Target, a bacterial VOC domain-containing protein: MIHHVQIACPEGAEDRMRAFYTGVLGWHELPKPPLLAARGGCWFAVPGGGELHVGVESDFRAARKAHPAFVVDIDAVGSALIQAGSPVRWADPAEIPGRGRFHTDDPVGNRLEFLEAER

Starting antibody Fv, with VH and VL each numbered sequentially: VH: QVQLVQSGAEVKKPGASVKVSCKASGYTSTKLFMNWMRQAPGQGLEWMGWITSIGNAATYADKFQGRVTFTLDTSISTAYMELSRLRSDDTAVYYCARLRTFSLRIDDDYWGQGTLVTVSS VL: DVVMTQSPLSLPVTLGQPASISCRSSQSLEPAPGINSLHWYLQKPGQSPQLLIYLASNRASGVPDRFSGSGSGTDFTLKISRVEAEDVGVYYCMQLQQLPFTFGQGTKLEIK

Computed backbone of the complex, before any changes:
Amino acid sequence: MIHHVQIACPEGAEDRMRAFYTGVLGWHELPKPPLLAARGGCWFAVPGGGELHVGVESDFRAARKAHPAFVVDIDAVGSALIQAGSPVRWADPAEIPGRGRFHTDDPVGNRLEFLEAER
Amino acid sequence: QVQLVQSGAEVKKPGASVKVSCKASGYTSTKLFMNWMRQAPGQGLEWMGWITSIGNAATYADKFQGRVTFTLDTSISTAYMELSRLRSDDTAVYYCARLRTFSLRIDDDYWGQGTLVTVSS
Amino acid sequence: DVVMTQSPLSLPVTLGQPASISCRSSQSLEPAPGINSLHWYLQKPGQSPQLLIYLASNRASGVPDRFSGSGSGTDFTLKISRVEAEDVGVYYCMQLQQLPFTFGQGTKLEIK
Repeated sequence: MIHHVQIACPEGAEDRMRAFYTGVLGWHELPKPPLLAARGGCWFAVPGGGELHVGVESDFRAARKAHPAFVVDIDAVGSALIQAGSPVRWADPAEIPGRGRFHTDDPVGNRLEFLEAER
Repeated sequence: QVQLVQSGAEVKKPGASVKVSCKASGYTSTKLFMNWMRQAPGQGLEWMGWITSIGNAATYADKFQGRVTFTLDTSISTAYMELSRLRSDDTAVYYCARLRTFSLRIDDDYWGQGTLVTVSS
Repeated sequence: DVVMTQSPLSLPVTLGQPASISCRSSQSLEPAPGINSLHWYLQKPGQSPQLLIYLASNRASGVPDRFSGSGSGTDFTLKISRVEAEDVGVYYCMQLQQLPFTFGQGTKLEIK
């Protein structure tokens, strides 16, 4: 079991990240320990288990390929993303047969993948 | 087995409002995603919008923006559609539905039985 | 908005004969190879719509194999290999590629 995944954002982007992960995806923000809170960033509970940690990174650049993937109710999450104007880029169903999946980007360009549960 | 049960038929005068309920049963998930459609007598289907419990957010088709409000009460698994400033051309059967949109593993929709709303002077 | 155009709008068919319904969209419904966000519905008299075909070509649960869907991009077809009396009703295509979701005008299938 993965405890958390860390991604990054530019300094000052934390409120945009909250608007996306909490406002659009409905994930609960977690409190950071006091010594870590002083460094900025924000943490989120991932539905179904684990955490997403967003750390501030000077000279931030979104990765071109590396990304986390989350198992979700894909109809609900896809609808929330479309409603918010976020991209929904379908993956070719032949790659993982019988599992709907797509990619999107968070507000700072981190690539995310969402896929439905295995039967 | 998932079922969507809607509130009963309503007769309204122009200018009034109507609130239709749609209760979901047989769900094992606390997440609600509900579409609303309508169908005027003898006419085709028209999508009105949707609401999701994720972020508790609603999207409305432009035609209904400003007159329709979708809400959810997740504690009783119920969605609501309220249409205000009714006109005679709002006479229709109103449907709630959990549409299959993106999933490759769910092969069914679930539609309510429909609620006839008649607007007459 | 994506305009969905069905043809024909009225389809009288002899029992046991094939039937074919066309649906065209004003924009591509294929966001990725092999995915077409197009559903087919049947609304029998006095009933709610019921899903027949999802994602252009997949039969919904409990739908007989005499129903089939095909097409991609902007042109889609629903076929019934042998029409039965229970197939009477109005057939709708629906696009789910972009908001607002839109339906075709409907095709009324009747037994002549």

All structures and changes in binding described here are computed predictions, not laboratory measurements.

## Candidate 1: VH position 54

The first candidate changes VH isoleucine 54 to glutamine in CDR-H2, where the isoleucine rests against target Leu25, Ala76, Val77 and Ala80. Predicted engagement of the target wanes, and the starting design is kept. The variant cannot be placed reliably on the target, although a polar amide would plausibly suit this hydrophobic patch poorly.

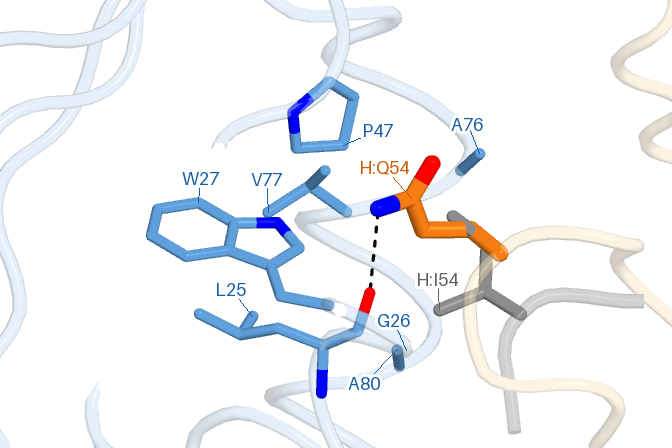
VH isoleucine 54 (gray) to glutamine (orange), with target residues including Leu25, Ala76, Val77 and Ala80 in blue. Each close-up shows one of several predicted models, with close polar atoms joined by dashes; some don't hold up in repeat predictions, and the text doesn't count them.

## Candidate 2: VH position 104

In CDR-H3, VH leucine 104 to tyrosine replaces a residue that lies against target Arg99 and Gly100 and hydrogen-bonds through its backbone to target Glu116. The prediction places this candidate below the starting design, which stays. The modelled arrangement is uncertain, so crowding by the larger ring is only a possible explanation.

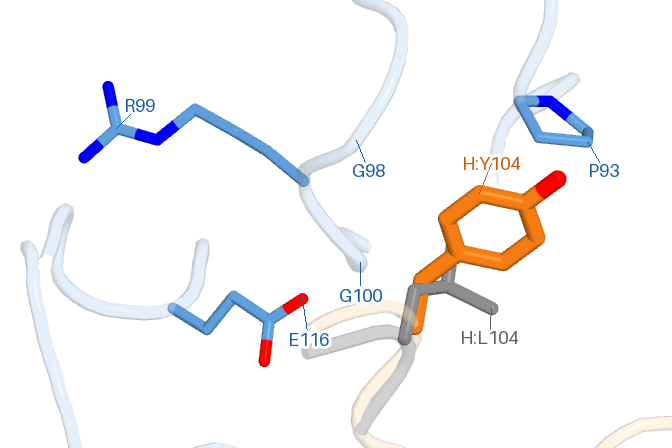
VH leucine 104 to tyrosine, beside target Gly98, Arg99, Gly100 and Glu116.

## Candidate 3: VH position 58

VH alanine 58 to glutamine alters a CDR-H2 residue whose backbone hydrogen-bonds to target Gln83. The complex is predicted to be less tight than that of the starting design, and the mutation is dropped. No dependable structure emerges to explain the loss.

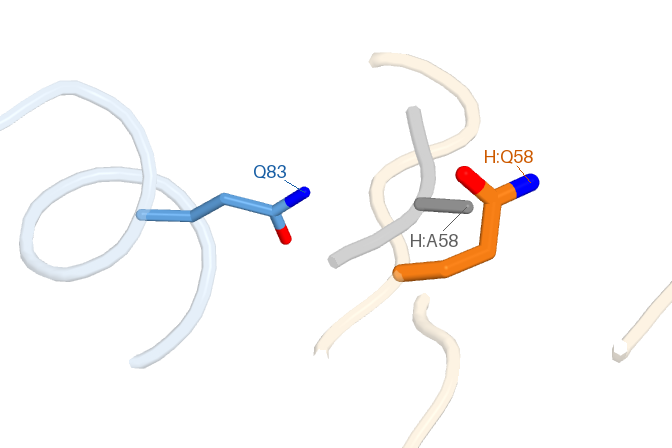
VH alanine 58 to glutamine, near target Gln83.

## Candidate 4: VH position 52

This candidate changes VH threonine 52 to asparagine in CDR-H2, where the threonine only grazes target Ala76 and Gln83. With the starting design as the baseline, the mutation greatly raises predicted affinity, giving a new best design so far. VH Asn52 hydrogen-bonds to target Ser79 and to the backbone of target Ala76. Its amide probably reaches polar groups on this helix that the shorter threonine cannot.

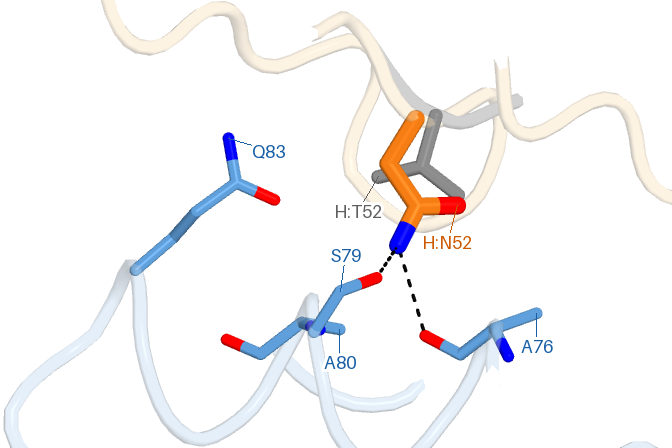
VH threonine 52 to asparagine, with target Ala76, Ser79, Ala80 and Gln83.

## Candidate 5: VH position 54

With VH Asn52 in place, VH isoleucine 54 to methionine replaces the side chain covering target Leu25, Ala76, Val77 and Ala80. Versus the best design so far, the candidate is expected to bind worse and is set aside. Methionine keeps most of the patch but loses target Ala80, while VH Phe33 gains contact with target Ala76 and VH Arg105 comes near the like-charged target Arg119. Hydrophobicity alone appears insufficient, and the branched shape of isoleucine may matter.

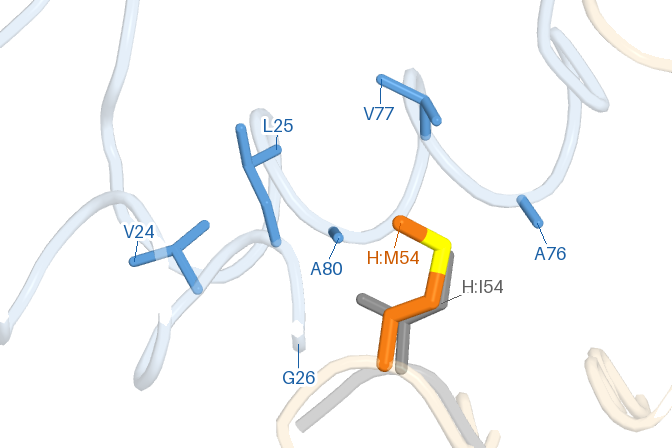
VH isoleucine 54 to methionine, with target Leu25, Ala76, Val77 and Ala80.

## Candidate 6: VH positions 33 and 101

VH phenylalanine 33 to asparagine in CDR-H1 is combined with VH threonine 101 to histidine in CDR-H3. The phenylalanine lies against target Asp75 and Ser79, and the threonine hydrogen-bonds to Asp75 through both backbone and side chain. Modelled engagement weakens, and neither mutation is kept. VH Asn33 trades the ring's packing for a hydrogen bond to target Ser79, while VH His101 retains only the backbone bond. Either mutation could be responsible.

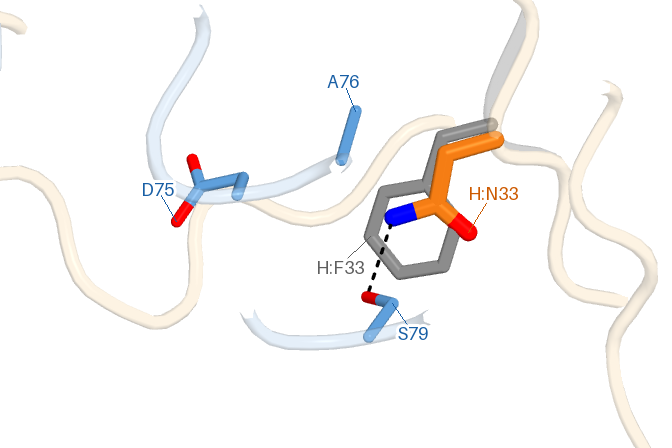
VH phenylalanine 33 to asparagine, with target Asp75, Ala76 and Ser79.

## Candidate 7: VL position 34

VL glycine 34 to tyrosine adds a large ring at a CDR-L1 position that just brushes target Pro93. The computation ranks it below the best design so far, so glycine stays. The tyrosine makes only glancing contact with target Asp92 and Pro93, and VH Phe33 picks up target Ala76. These contacts do not explain the decline.

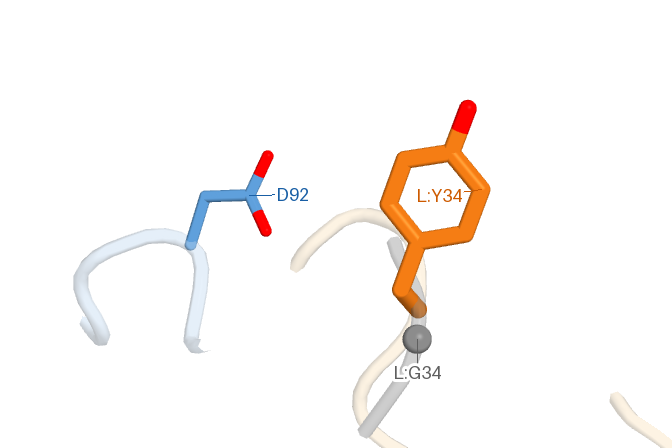
VL glycine 34 to tyrosine, near target Asp92.

## Candidate 8: VH positions 52 and 57

This candidate pairs VH asparagine 52 to threonine with VH alanine 57 to lysine, both in CDR-H2. The asparagine hydrogen-bonds to target Ala76 and Ser79, and the alanine's backbone to target Gln83. The complex is modelled as less tight than that of the best design so far, and both mutations are discarded.

VH Thr52 merely skims the helix, VH Lys57 keeps the backbone bond, and VH Arg98 gains a salt bridge with target Asp75. Given candidate 4, losing the asparagine's hydrogen bonds is the likely cause, though the lysine's own effect is unknown.

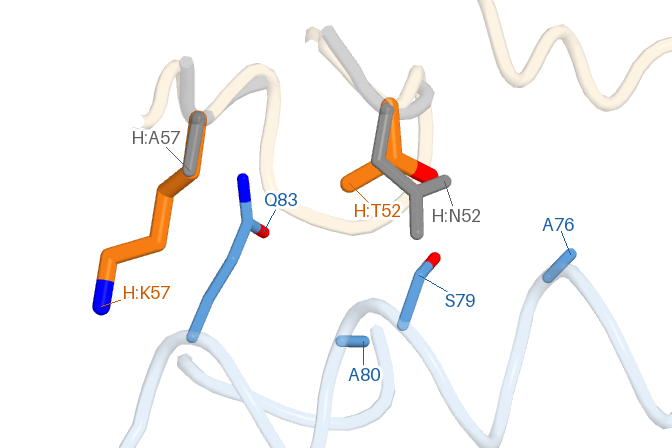
VH asparagine 52 to threonine and alanine 57 to lysine, with target Ala76, Ser79, Ala80 and Gln83.

## Candidate 9: VH position 104

VH leucine 104 to asparagine replaces a side chain that now nestles against target Pro93, Gly98, Arg99 and Gly100. Relative to the best design so far, the mutation sharply lowers predicted affinity and is dropped. The backbone bond to target Glu116 survives, but the packing disappears, as does the side-chain bond from VH Thr101 to target Asp75. New contacts of VH Lys31 with target Asp73 and VH Asn52 with target Ala76 do not compensate. Because asparagine is similar in size, leucine's nonpolar surface probably matters.

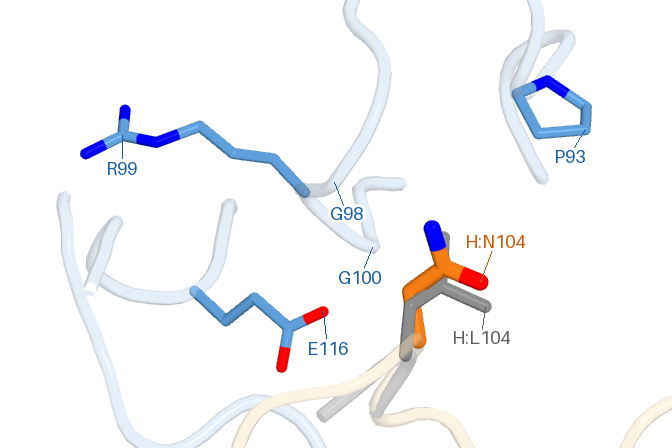
VH leucine 104 to asparagine, with target Pro93, Gly98, Arg99, Gly100 and Glu116.

## Candidate 10: VH position 33

VH phenylalanine 33 to glutamine removes the ring lying on target Asp75 and Ser79. The candidate is predicted to bind worse than the best design so far, which stands. VH Gln33 hydrogen-bonds to target Ser79, and VH Lys31 gains contact with target Asp73. A polar bond seems a poor exchange for the ring's broad packing, consistent with candidate 6.

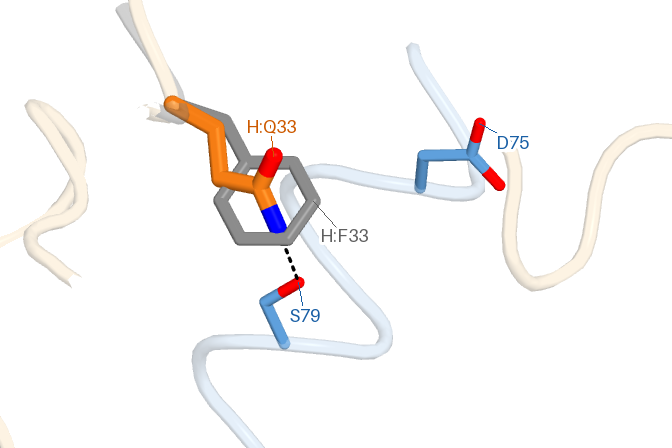
VH phenylalanine 33 to glutamine, with target Asp75 and Ser79.

## Candidate 11: VH position 54

VH isoleucine 54 to serine shortens the side chain that meets target Leu25, Ala76, Val77 and Ala80. Computed engagement declines, and isoleucine is retained. Serine hydrogen-bonds to the backbone of target Val24 but gives up the hydrophobic contacts, probably the main cost. VH Thr101 also loses its side-chain bond to target Asp75, and VH Asp108 brings a like charge near that residue.

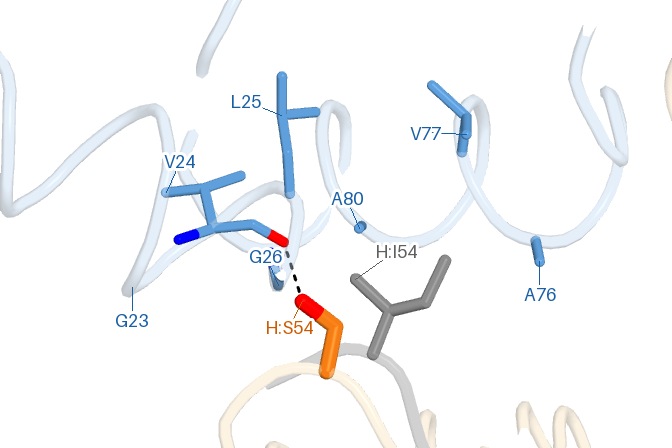
VH isoleucine 54 to serine, with target Val24, Leu25, Ala76, Val77 and Ala80.

## Candidate 12: VH positions 27 and 57

VH tyrosine 27 to phenylalanine in CDR-H1 accompanies VH alanine 57 to arginine. The tyrosine has no consistent target contact, and the alanine's backbone hydrogen-bonds to target Gln83. The prediction puts this candidate above the best design so far, and both mutations are carried forward.

VH Arg57 keeps the backbone bond and also lies against target Gln83, while VH Phe27 still makes no stable contact. VH Ser29 now meets target Asp73, and VH Lys31 and Phe33 meet target Ala76, although VH Thr101 loses its side-chain bond to target Asp75. The gain could reflect arginine's reach, a resettled CDR-H1, or both.

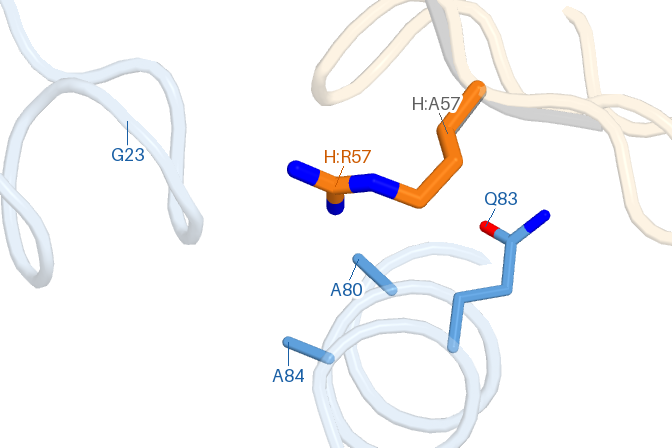
VH alanine 57 to arginine, with target Gly23, Ala80, Gln83 and Ala84.

## Candidate 13: VH position 33

VH phenylalanine 33 to histidine changes the ring that now covers target Asp75, Ala76 and Ser79. The complex is expected to be less tight than that of the best design so far, so phenylalanine stays. Histidine still contacts target Asp75 and Ala76 but loses Ser79, while VH Thr101 regains its side-chain bond to Asp75. The smaller, more polar ring probably covers the helix less well.

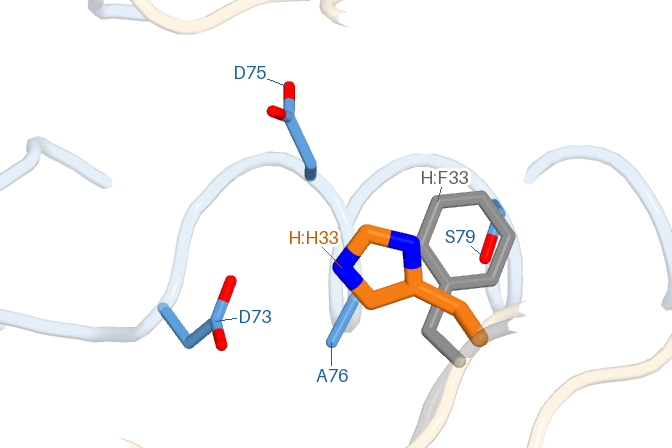
VH phenylalanine 33 to histidine, with target Asp73, Asp75, Ala76 and Ser79.

## Candidate 14: VH position 103

VH serine 103 to glutamate alters a CDR-H3 residue that hydrogen-bonds to target Asp75 through its backbone and to target Glu116 through its hydroxyl. Predicted affinity falls far below that of the best design so far, and the mutation is rejected. The new contacts cannot be assigned with confidence, but a longer, negative side chain between these acidic residues would likely be repelled.

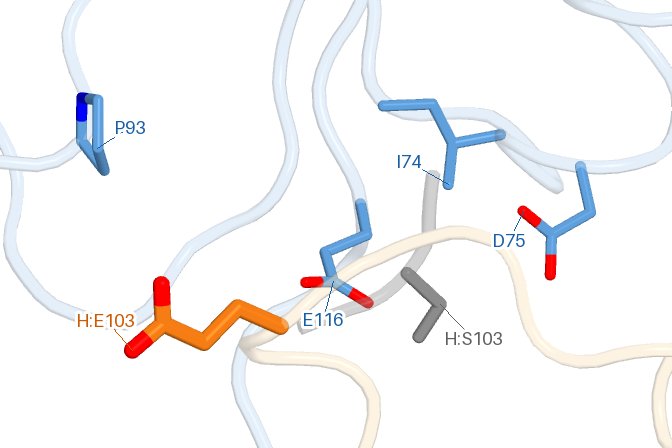
VH serine 103 to glutamate, overlaid on the earlier design's pose, with target Ile74, Asp75, Pro93 and Glu116.

## Candidate 15: VH position 101

VH threonine 101 to leucine changes a residue that now bonds to target Asp75 only through its backbone. Versus the best design so far, the candidate is predicted to bind better, and the mutation is kept. VH Leu101 preserves that bond without adding contacts, and VL Leu99 loses its contact with target Ile82. The contacts leave the improvement unexplained.

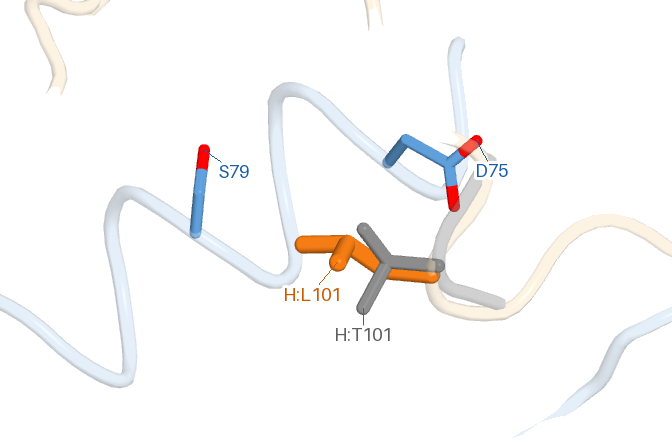
VH threonine 101 to leucine, with target Asp75 and Ser79.

## What the predictions favor

Candidate 15 ranks best overall and is predicted to bind far better than the starting design, with a confidently modelled interface. It carries VH tyrosine 27 to phenylalanine, threonine 52 to asparagine, alanine 57 to arginine and threonine 101 to leucine.

Final sequence: VH: QVQLVQSGAEVKKPGASVKVSCKASGFTSTKLFMNWMRQAPGQGLEWMGWINSIGNRATYADKFQGRVTFTLDTSISTAYMELSRLRSDDTAVYYCARLRLFSLRIDDDYWGQGTLVTVSS VL: DVVMTQSPLSLPVTLGQPASISCRSSQSLEPAPGINSLHWYLQKPGQSPQLLIYLASNRASGVPDRFSGSGSGTDFTLKISRVEAEDVGVYYCMQLQQLPFTFGQGTKLEIK

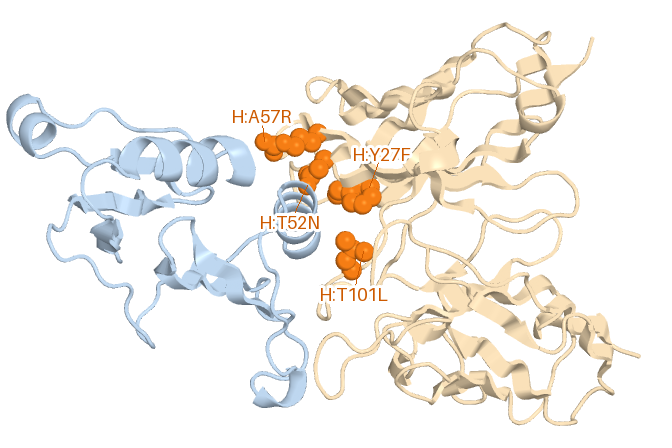
The whole final complex, with the target in pale blue, the binder in pale orange and side chains that differ from the start as orange spheres.

The predictions favor a binder that covers the target helix from Ile74 to Gln83 with close packing and well-placed hydrogen bonds. This means phenylalanine at VH 33, asparagine at VH 52 and branched, hydrophobic isoleucine at VH 54. Beside the helix, they favor a small, neutral hydrogen-bonding residue at VH 103 and leucine at VH 104 against the target loop around Arg99. VH Leu101 helps for unclear reasons, and VH Phe27 and Arg57 are supported only as a pair.

Other contacts are modelled but untested by mutation. VH Phe102 sits among target Ile74, Ile82, Val88 and Trp90, VH Trp50 lies along the helix, VH Arg98 forms a salt bridge with target Asp73, and VL Pro31, Ile35 and Leu55 meet target Trp90.

The predictions disfavor polar replacements at VH 33 and 54, methionine at VH 54, glutamine at VH 58, and tyrosine at VH 104 or VL 34. They weigh most heavily against asparagine at VH 104 and against glutamate at VH 103, between target Asp75 and Glu116.